# Side-chain choices at a nanobody's interface with a DUF6855 protein

The target, a bacterial DUF6855 domain-containing protein: MARPKTAAKPPKSHSVTYGSGTPDDPWILKTPTLTSDYQAWRDESASPPALVVQVGTTKLSYQLRCVDDLAAMLKAHGDWVPLGTSDEGKPTADGTVEAWARSPKNPVKGYYGLRKGYRGRFANYVPPVLELLGLVELEHQPRNNRVRLAPKGDR

The starting nanobody: QVQLVESGGGVVQTGDSLMLSCTVSGHTSNAVNYGWFRQTPRKQREFVAAIRGSNDLEIYGNSVKGRFTVSRDNAKNMVYLRMNSLKPEDTAVYFCAVLVRSGLPPFVPENYDYWGQGTQVTVSS

Here is the predicted structure of the unmutated complex.
Amino acid sequence: MARPKTAAKPPKSHSVTYGSGTPDDPWILKTPTLTSDYQAWRDESASPPALVVQVGTTKLSYQLRCVDDLAAMLKAHGDWVPLGTSDEGKPTADGTVEAWARSPKNPVKGYYGLRKGYRGRFANYVPPVLELLGLVELEHQPRNNRVRLAPKGDR
Amino acid sequence: QVQLVESGGGVVQTGDSLMLSCTVSGHTSNAVNYGWFRQTPRKQREFVAAIRGSNDLEIYGNSVKGRFTVSRDNAKNMVYLRMNSLKPEDTAVYFCAVLVRSGLPPFVPENYDYWGQGTQVTVSS
């Protein structure tokens, strides 16, 4: 006998808001698993310029160049890269976005994160920004999500 | 090769709802984004909403978030924009558009390859 169908919950909204990317008009994004909303904006007055992320009452900051640097890394890789999200100071799996984002070999030679204690979780909050900008394809599964540079389309 | 025809525009009152439709015909298998833009006489086209062909990611401009919903019906080759809680500021010509090249931001009108003729929406006070 087939499992009884439960009453369907409404699908999780897979929607984001494009604003100007300023504090007054932020981007409103979902984490890759679509389980949490957060805001993101650019702060070009920061030193270095920052991508700011607001998750409830918690603010994170990443060097703004991370958007371009991640796209370049994905281009050079040429295939899907697992996200591998991890808190600051916790282990990262080799070959993940999270490991790259704190690697001494990346363009900033360490963490892109700027706020001590909150420099991790790069792979949770930065790839959705690139997805909004149309630069990447990002998976939205309950776990084990991956990202790649958006393939060039031909007409 | 791709033709877009908007319909559903008209004159409504503040607070009303309206649904715009866009019939997409021609070769659409390569569509990356379906977008809605709007324009008033003295302004450049403003991004309203888009839906991504590959995964139905909905993208909204901040001025319409929570009020407008973009959707599509592939069987009918239709893209829709449901507009709720309309305000006089929503008065504009609304255009649907198709972006067939990947890797481009969906909120930049210059990135879109095919455009409809537009449909007027007027919201009275």
């Amino acid at each position: 006998m087939a499992r009884p169908k439960t009453a369907a919950k409404p699908p999780k909204s897979h929607s984001v808001t494009y604003g100007s990317g300023t504090p007054d008009d932020p981007w409103i994004l979902k984490t890759p698993t679509l389980t949490s909303d957060y805001q993101a904006w650019r702060d070009e007055s920061a030193s270095p310029p920052a991508l700011v992320v607001q998750v409830g009452t918690t603010k994170l900051s990443y060097q703004l160049r991370c958007v371009d640097d991640l796209a370049a890394m994905l281009k050079a890789h040429g295939d899907w890269v697992p996200l591998g999200t991890s808190d600051e100071g916790k282990p990262t799996a080799d070959g993940t976005v999270e490991a790259w984002a704190r690697s001494p070999k990346n363009p900033v030679k360490g963490y892109y994160g700027l706020r001590k204690g909150y420099r991790g979780r790069f792979a949770n909050y930065v790839p959705p920004v690139l997805e909004l900008l149309g630069l990447v394809e990002l998976e939205h599964q309950p776990r084990n999500n991956r990202v790649r540079l958006a393939p060039k389309g031909d007409r | 090769q791709v033709q877009l025809v908007e319909s559903g525009g008209g004159v409504v009152q503040t607070g009303d709802s309206l649904m715009l439709s866009c019939t997409v015909s021609g070769h659409t298998s390569n569509a990356v984004n379906y977008g809605w833009f709007r324009q008033t006489p003295r302004k450049q086209r403003e991004f309203v909403a888009a839906i991504r062909g590959s995964n139905d990611l909905e993208i909204y401009g901040n001025s319409v978030k929570g009020r407008f919903t973009v959707s599509r019906d592939n069987a009918k080759n239709m893209v829709y924009l449901r507009m709720n809680s309309l305000k006089p500021e929503d008065t504009a010509v609304y255009f649907c558009a198709v972006l067939v090249r990947s890797g481009l931001p969906p909120f930049v009108p210059e990135n879109y390859d095919y455009w409809g003729q537009g449909t007027q929406v007027t919201v009275s006070s």

At the site, the binder's CDR2 and adjoining framework pair with a target strand, His14 to Tyr18, while CDR3 reaches the helical Leu132 and Leu133 and the loop around Pro151. Numbering is sequential along each chain; residues named from 30 to 113 are the binder's, and all others the target's.

The structures and binding outcomes here are all computational predictions, computed from models of the complex rather than measured. Each step is compared with the parent sequence, the best design so far.

## CDR2 and the target strand

Step 1 models p.Leu57Gln with p.Arg101Ser, and the pair appears to impair predicted binding severely. In the parent sequence, Leu57 packs against the target's His14, Val16 and Glu131, while Arg101 only grazes Arg155. The variant has no reliable pose, but polar glutamine plausibly suits Val16 poorly.

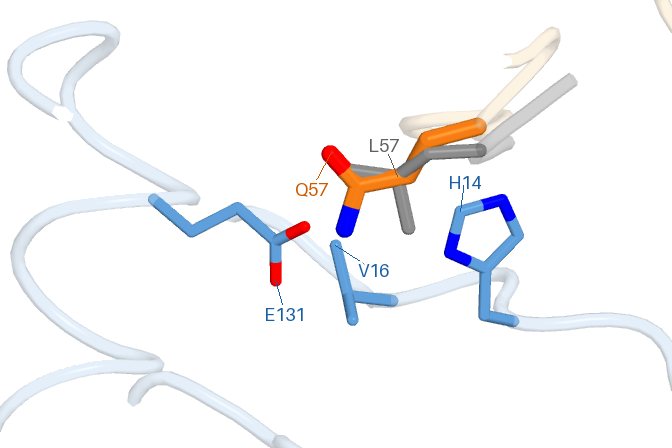
Position 57 with p.Leu57Gln near target His14, Val16 and Glu131, with the old side chain gray, the new orange and target residues blue. Dashes in these pictures mark polar contacts in a single prediction; the text follows the consensus of the predictions, so the two can differ.

In step 2, p.Glu58Ile with p.Leu104Thr strengthens the predicted association, and both carry forward. Position 58 keeps its backbone hydrogen bonds to His14 and Val16 and its packing on Ser15; position 104 still just brushes Leu133 and Gly134. The binder's Ile59 gains Tyr18, while Asn55 loses His14. Beta-branched isoleucine favors strands, which may steady the pairing.

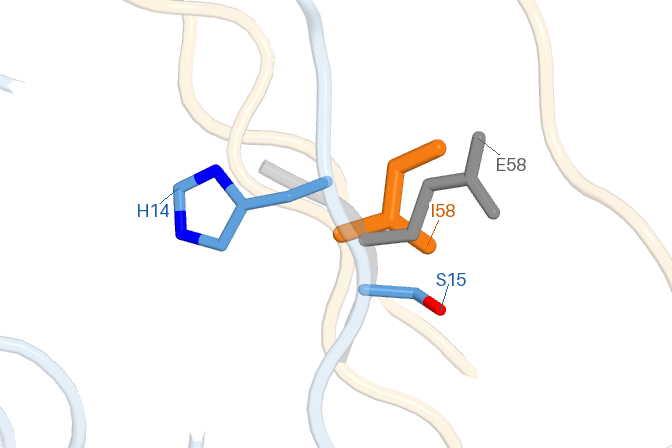
The p.Glu58Ile substitution beside target His14 and Ser15.

For step 3, let's talk about p.Ile59Leu with p.Pro106Gly. The pair badly hurts predicted binding. Ile59 ordinarily rests on Val16, Tyr18 and Leu132, and Pro106 lightly touches Leu132 to Gly134. No dependable pose emerges; either reshaped hydrophobic packing or a floppier CDR3 could be responsible.

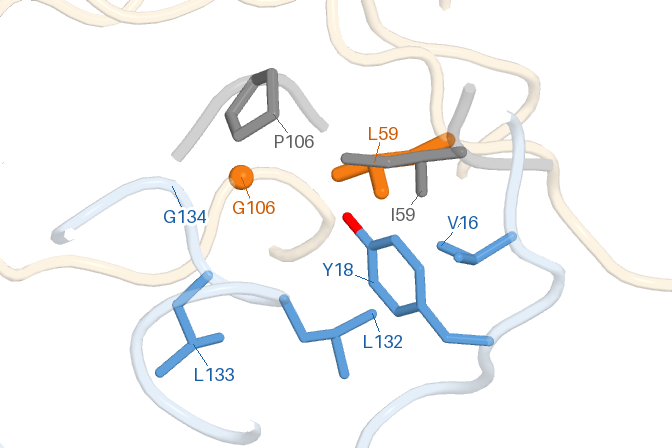
The p.Ile59Leu and p.Pro106Gly substitutions with target Val16, Tyr18 and Leu132 to Gly134.

For step 4's variant, p.Arg52Lys with p.Asp56Ser, computed affinity improves, and both join the parent sequence. Lys52 gives up arginine's hydrogen bond to the Glu131 backbone and merely skims Val136 and Glu137. Where Asp56 packs on Ser13, Ser56 packs on Pro11 and hydrogen-bonds through its backbone to His14, perhaps extending the strand pairing.

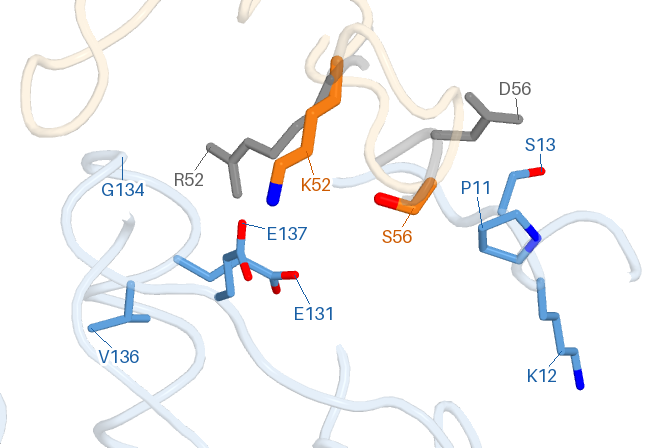
The p.Asp56Ser and p.Arg52Lys substitutions with target Pro11 to Ser13, Glu131, Val136 and Glu137.

In step 5's modeled complex, p.Ser56Asp with p.Val100Thr is roughly affinity-neutral and is not kept. Asp56 loses the Pro11 contact and His14 bonds, while the binder's Asn55 gains a bond to Glu131. Position 100 stays peripheral, near Gly153. Serine alone therefore may not explain step 4.

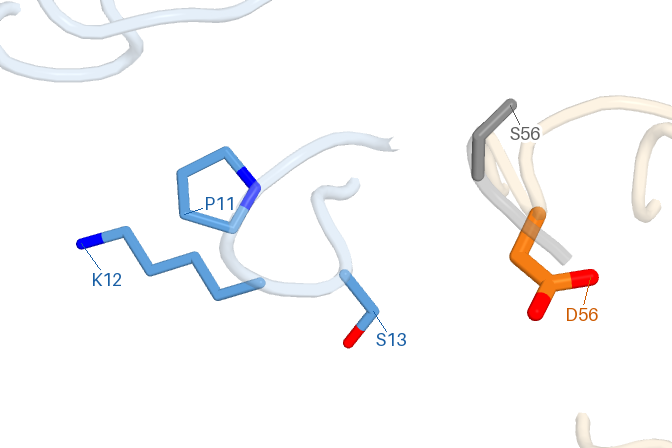
The p.Ser56Asp substitution near target Pro11, Lys12 and Ser13.

Step 6's form, p.Val32Ile with p.Ile58Leu, is predicted to grip the target less tightly. Position 32, in CDR1, makes no steady contact either way. Leu58 keeps the backbone bonds and adds packing on His14, and Ser102 gains Ala150, but Ile59 loses Tyr18. Leucine's weaker strand preference may matter.

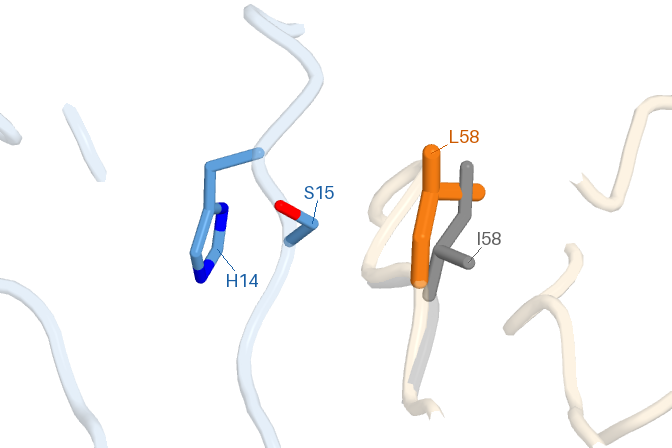
The p.Ile58Leu substitution beside target His14 and Ser15.

## CDR3 and the neighboring strand contacts

Step 7 models p.Ser102Met with p.Pro105Phe, which appears to impair computed binding greatly. Ser102 normally hydrogen-bonds to the backbone of Pro151 and Lys152, and Pro105 grazes Leu133. The variant's placement is uncertain. Losing serine's hydroxyl or proline's rigidity could unsettle the loop.

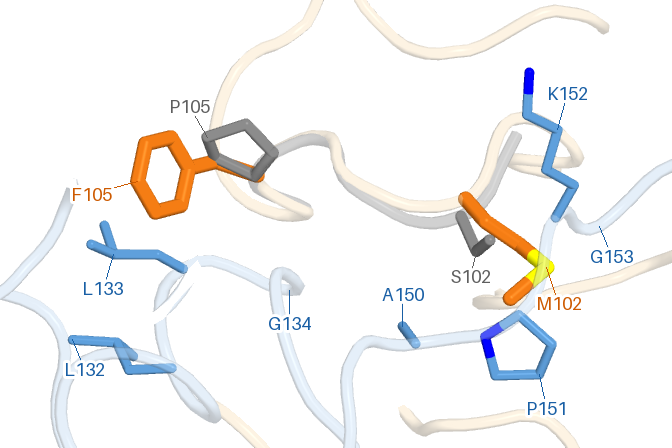
The p.Ser102Met and p.Pro105Phe variant laid onto the parent's pose, near target Leu132 to Gly134 and Ala150 to Gly153.

In step 8, p.Ser56Ala with p.Gly103Leu sharply weakens the computed association. Ala56 trades Pro11 for Ser13 and retains only the backbone-to-backbone bond with His14. Leu103 packs on Ala150, but glycine's backbone bond to Gly134 disappears, as does Ser102's bond to Pro151. Added packing may not repay the lost bonds.

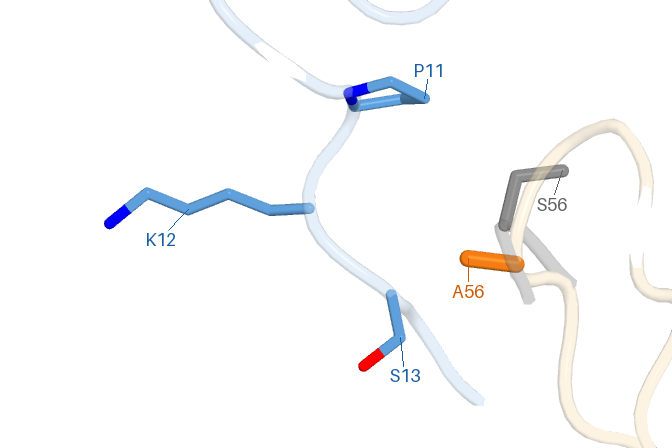
The p.Ser56Ala substitution near target Pro11, Lys12 and Ser13.

Step 9 brings p.Ile58Thr with p.Pro105Thr, which hurts predicted binding heavily. These replace the isoleucine lying on Ser15 and the proline beside Leu133. Without a trustworthy pose, we can only suspect lost nonpolar surface or loop rigidity.

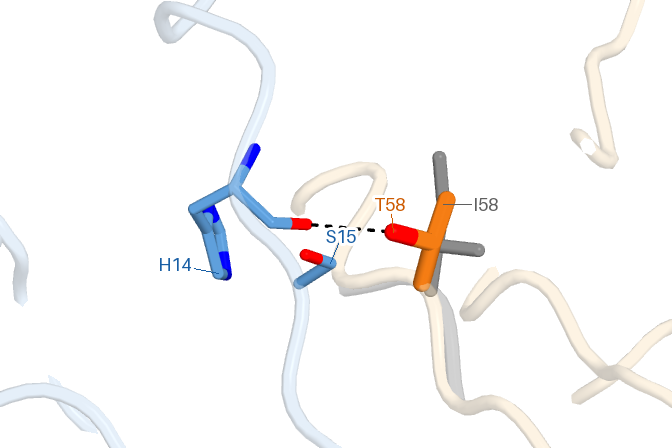
The p.Ile58Thr substitution beside target His14 and Ser15.

For step 10's variant, p.Gly53Arg with p.Gly103Arg, predicted affinity improves, and both carry forward. Position 53 has no steady contact before or after. Arg103 exchanges glycine's Gly134 bond for packing on Leu149, Ala150 and Lys152 and a hydrogen bond to the Ala150 backbone; the binder's Lys65 loses Ile28. Unlike leucine, arginine offers length and a polar tip, which may outweigh repulsion from Lys152. An indirect contribution from Arg53 remains possible.

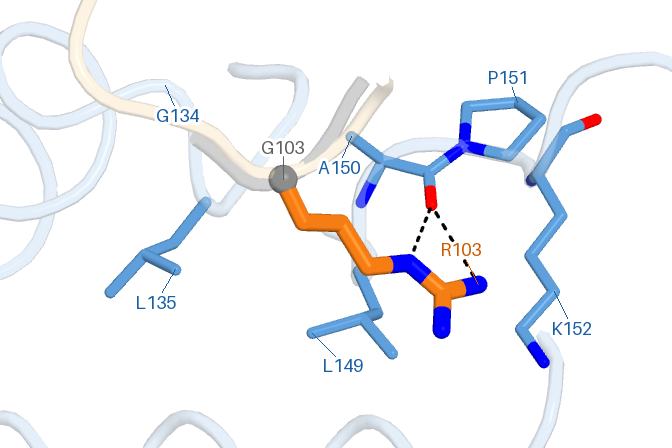
The p.Gly103Arg substitution among target Gly134, Leu135 and Leu149 to Lys152.

## The CDR2 turn and its surroundings

In step 11's modeled complex, p.Asn30Lys with p.Ile58Thr is strongly affinity-reducing. Position 30 loses a faint touch on Asp154. Thr58 keeps the strand bonds and adds one to the His14 backbone, but no longer packs on Ser15. Nearby, Asn55 and Ser56 lose their bonds to Ser13 and His14. Threonine is also beta-branched, so branching alone seems insufficient here.

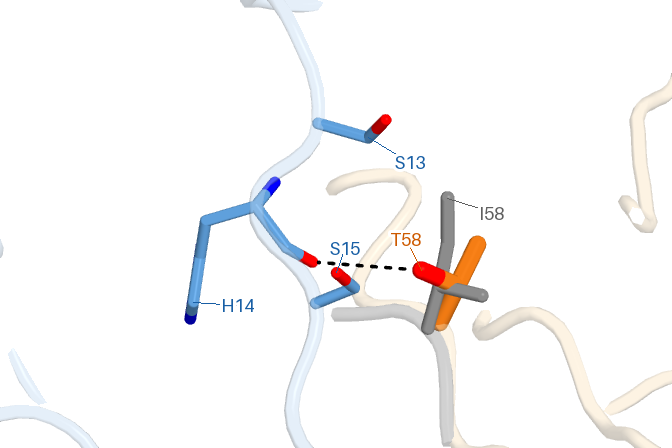
The p.Ile58Thr substitution with target Ser13, His14 and Ser15.

Step 12's form, p.Asn30Asp with p.Asn55Gly, is expected to grip far less tightly. Asp30 likewise leaves Asp154, while Gly55 preserves the backbone bond to Ser13. Lys65 regains Ile28, and Arg103 no longer sits close to Lys152's charge. These contacts do not explain the decline.

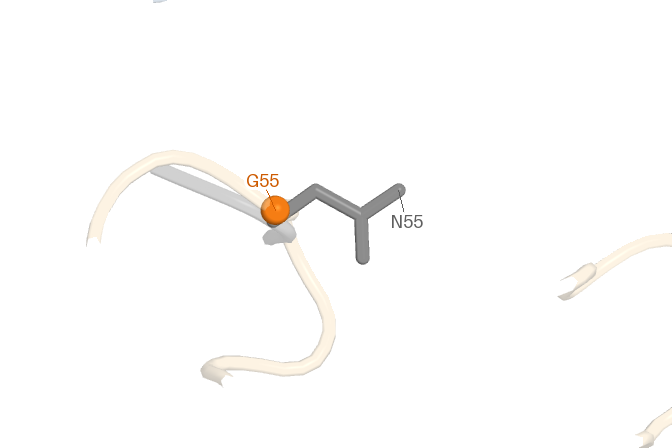
The p.Asn55Gly substitution, with no target residue close enough to draw.

Step 13 models p.Ser56Asn with p.Ile59Leu, and predicted binding appears greatly impaired. Asn56 loses the His14 bonds and only brushes Ser13 and His14. Leu59 keeps Tyr18 but swaps Val16 and Leu132 for Thr17. Asn55, Leu57 and Ile58 also lose contacts with this stretch of the target, suggesting that the whole segment sits less well.

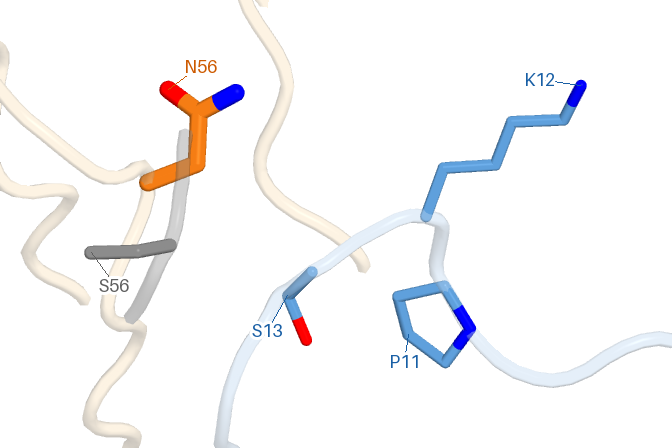
The p.Ser56Asn substitution near target Pro11, Lys12 and Ser13.

## Between the strand, helix and loop

In step 14, p.Leu57Trp with p.Thr104Asp drastically weakens the predicted association. The parent's Leu57 lies against His14, Val16 and Glu131, whereas Thr104 hardly meets Leu133 and Gly134. No convincing pose results. Tryptophan may be too bulky, though the new charge could also contribute.

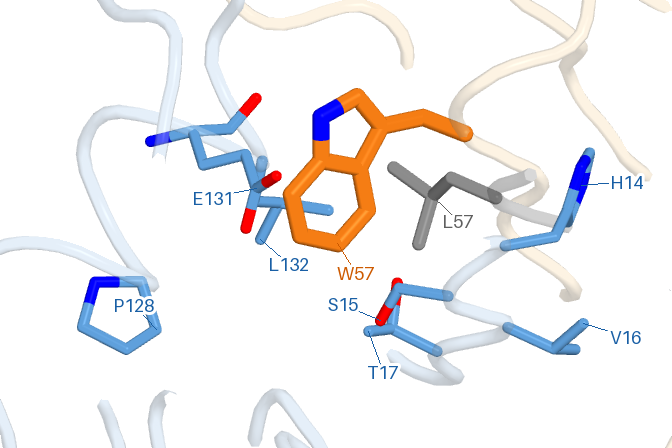
The p.Leu57Trp substitution among target His14 to Thr17, Pro128, Glu131 and Leu132.

For step 15, consider p.Leu57Arg with p.Thr104Lys. The pair hurts modeled binding severely, again leaving the pose unresolved. Arginine could in principle pair with Glu131, but it sacrifices leucine's compact nonpolar shape beside Val16. Lysine's share is unknown.

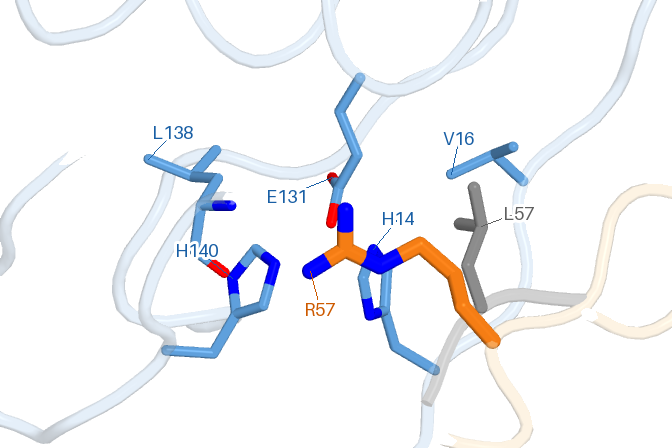
The p.Leu57Arg variant laid onto the parent's pose, near target His14, Val16, Glu131, Leu138 and His140.

For step 16's variant, p.Thr104Gln with p.Phe107Met, computed affinity holds about steady, and the parent sequence stays. Gln104 remains marginal. Met107 keeps phenylalanine's packing on Tyr18 and Leu132 but loses Leu133, and Arg103 draws away from Lys152. A flexible hydrophobic side chain seemingly covers enough of this patch.

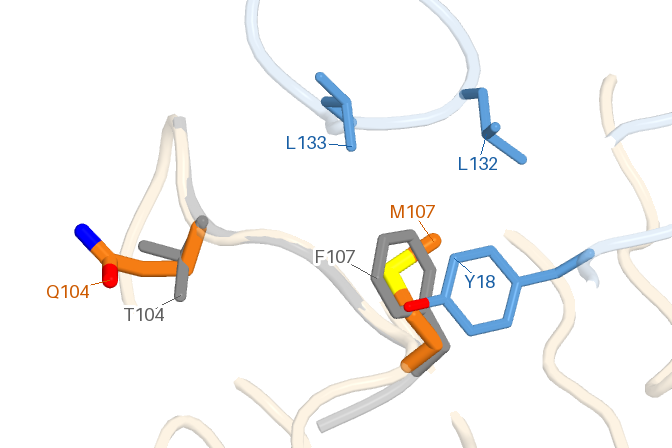
The p.Phe107Met and p.Thr104Gln substitutions with target Tyr18, Leu132 and Leu133.

In step 17's modeled complex, p.Lys52Tyr with p.Ser102His is strongly affinity-reducing. Position 52 shifts its light contacts from Val136 and Glu137 to Glu131 and Gly134. His102 keeps serine's packing on Lys152, adds Gly153, and hydrogen-bonds to the Pro151 and Gly153 backbone. The added contacts leave the loss unexplained.

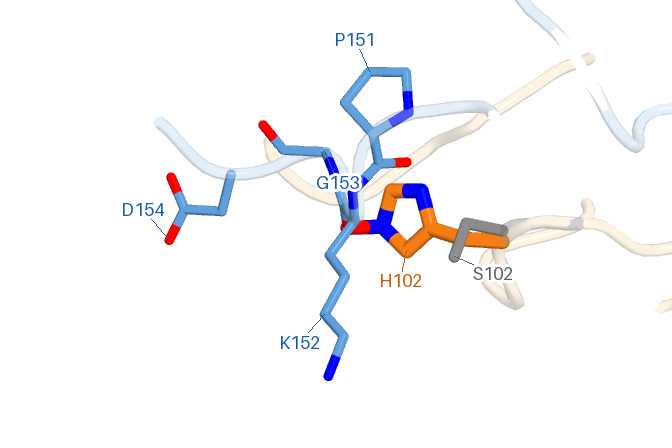
The p.Ser102His substitution beside target Pro151 to Asp154.

## What this target wants

The best design comes from step 10 and is predicted to bind far better than the start, with a confidently modeled interface. It carries p.Arg52Lys, p.Gly53Arg, p.Asp56Ser, p.Glu58Ile, p.Gly103Arg and p.Leu104Thr.

Its sequence: QVQLVESGGGVVQTGDSLMLSCTVSGHTSNAVNYGWFRQTPRKQREFVAAIKRSNSLIIYGNSVKGRFTVSRDNAKNMVYLRMNSLKPEDTAVYFCAVLVRSRTPPFVPENYDYWGQGTQVTVSS

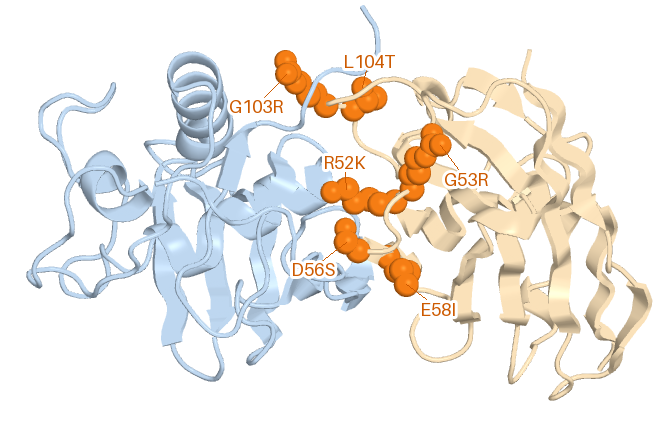
The final complex, with the target pale blue, the binder pale orange and side chains differing from the start as orange spheres.

Because substitutions come in pairs, single-position preferences are inferences. The predictions favor backbone pairing of binder positions 56, 58 and 60 with the target's His14 to Tyr18 strand. Along it they favor leucine at 57 and nonpolar, beta-branched isoleucine at 58 and 59, with serine or aspartate at 56.

In CDR3, they favor a hydrophobic phenylalanine or methionine at 107 against Tyr18 and Leu132, small serine at 102, and arginine at 103 reaching the Ala150 backbone. Position 104 accepts uncharged threonine or glutamine.

They argue against polar or bulky replacements at 57, leucine or threonine at 58, leucine at 59, larger residues at 102, and removing Pro105 or Pro106. Extra contacts alone do not ensure better predicted binding.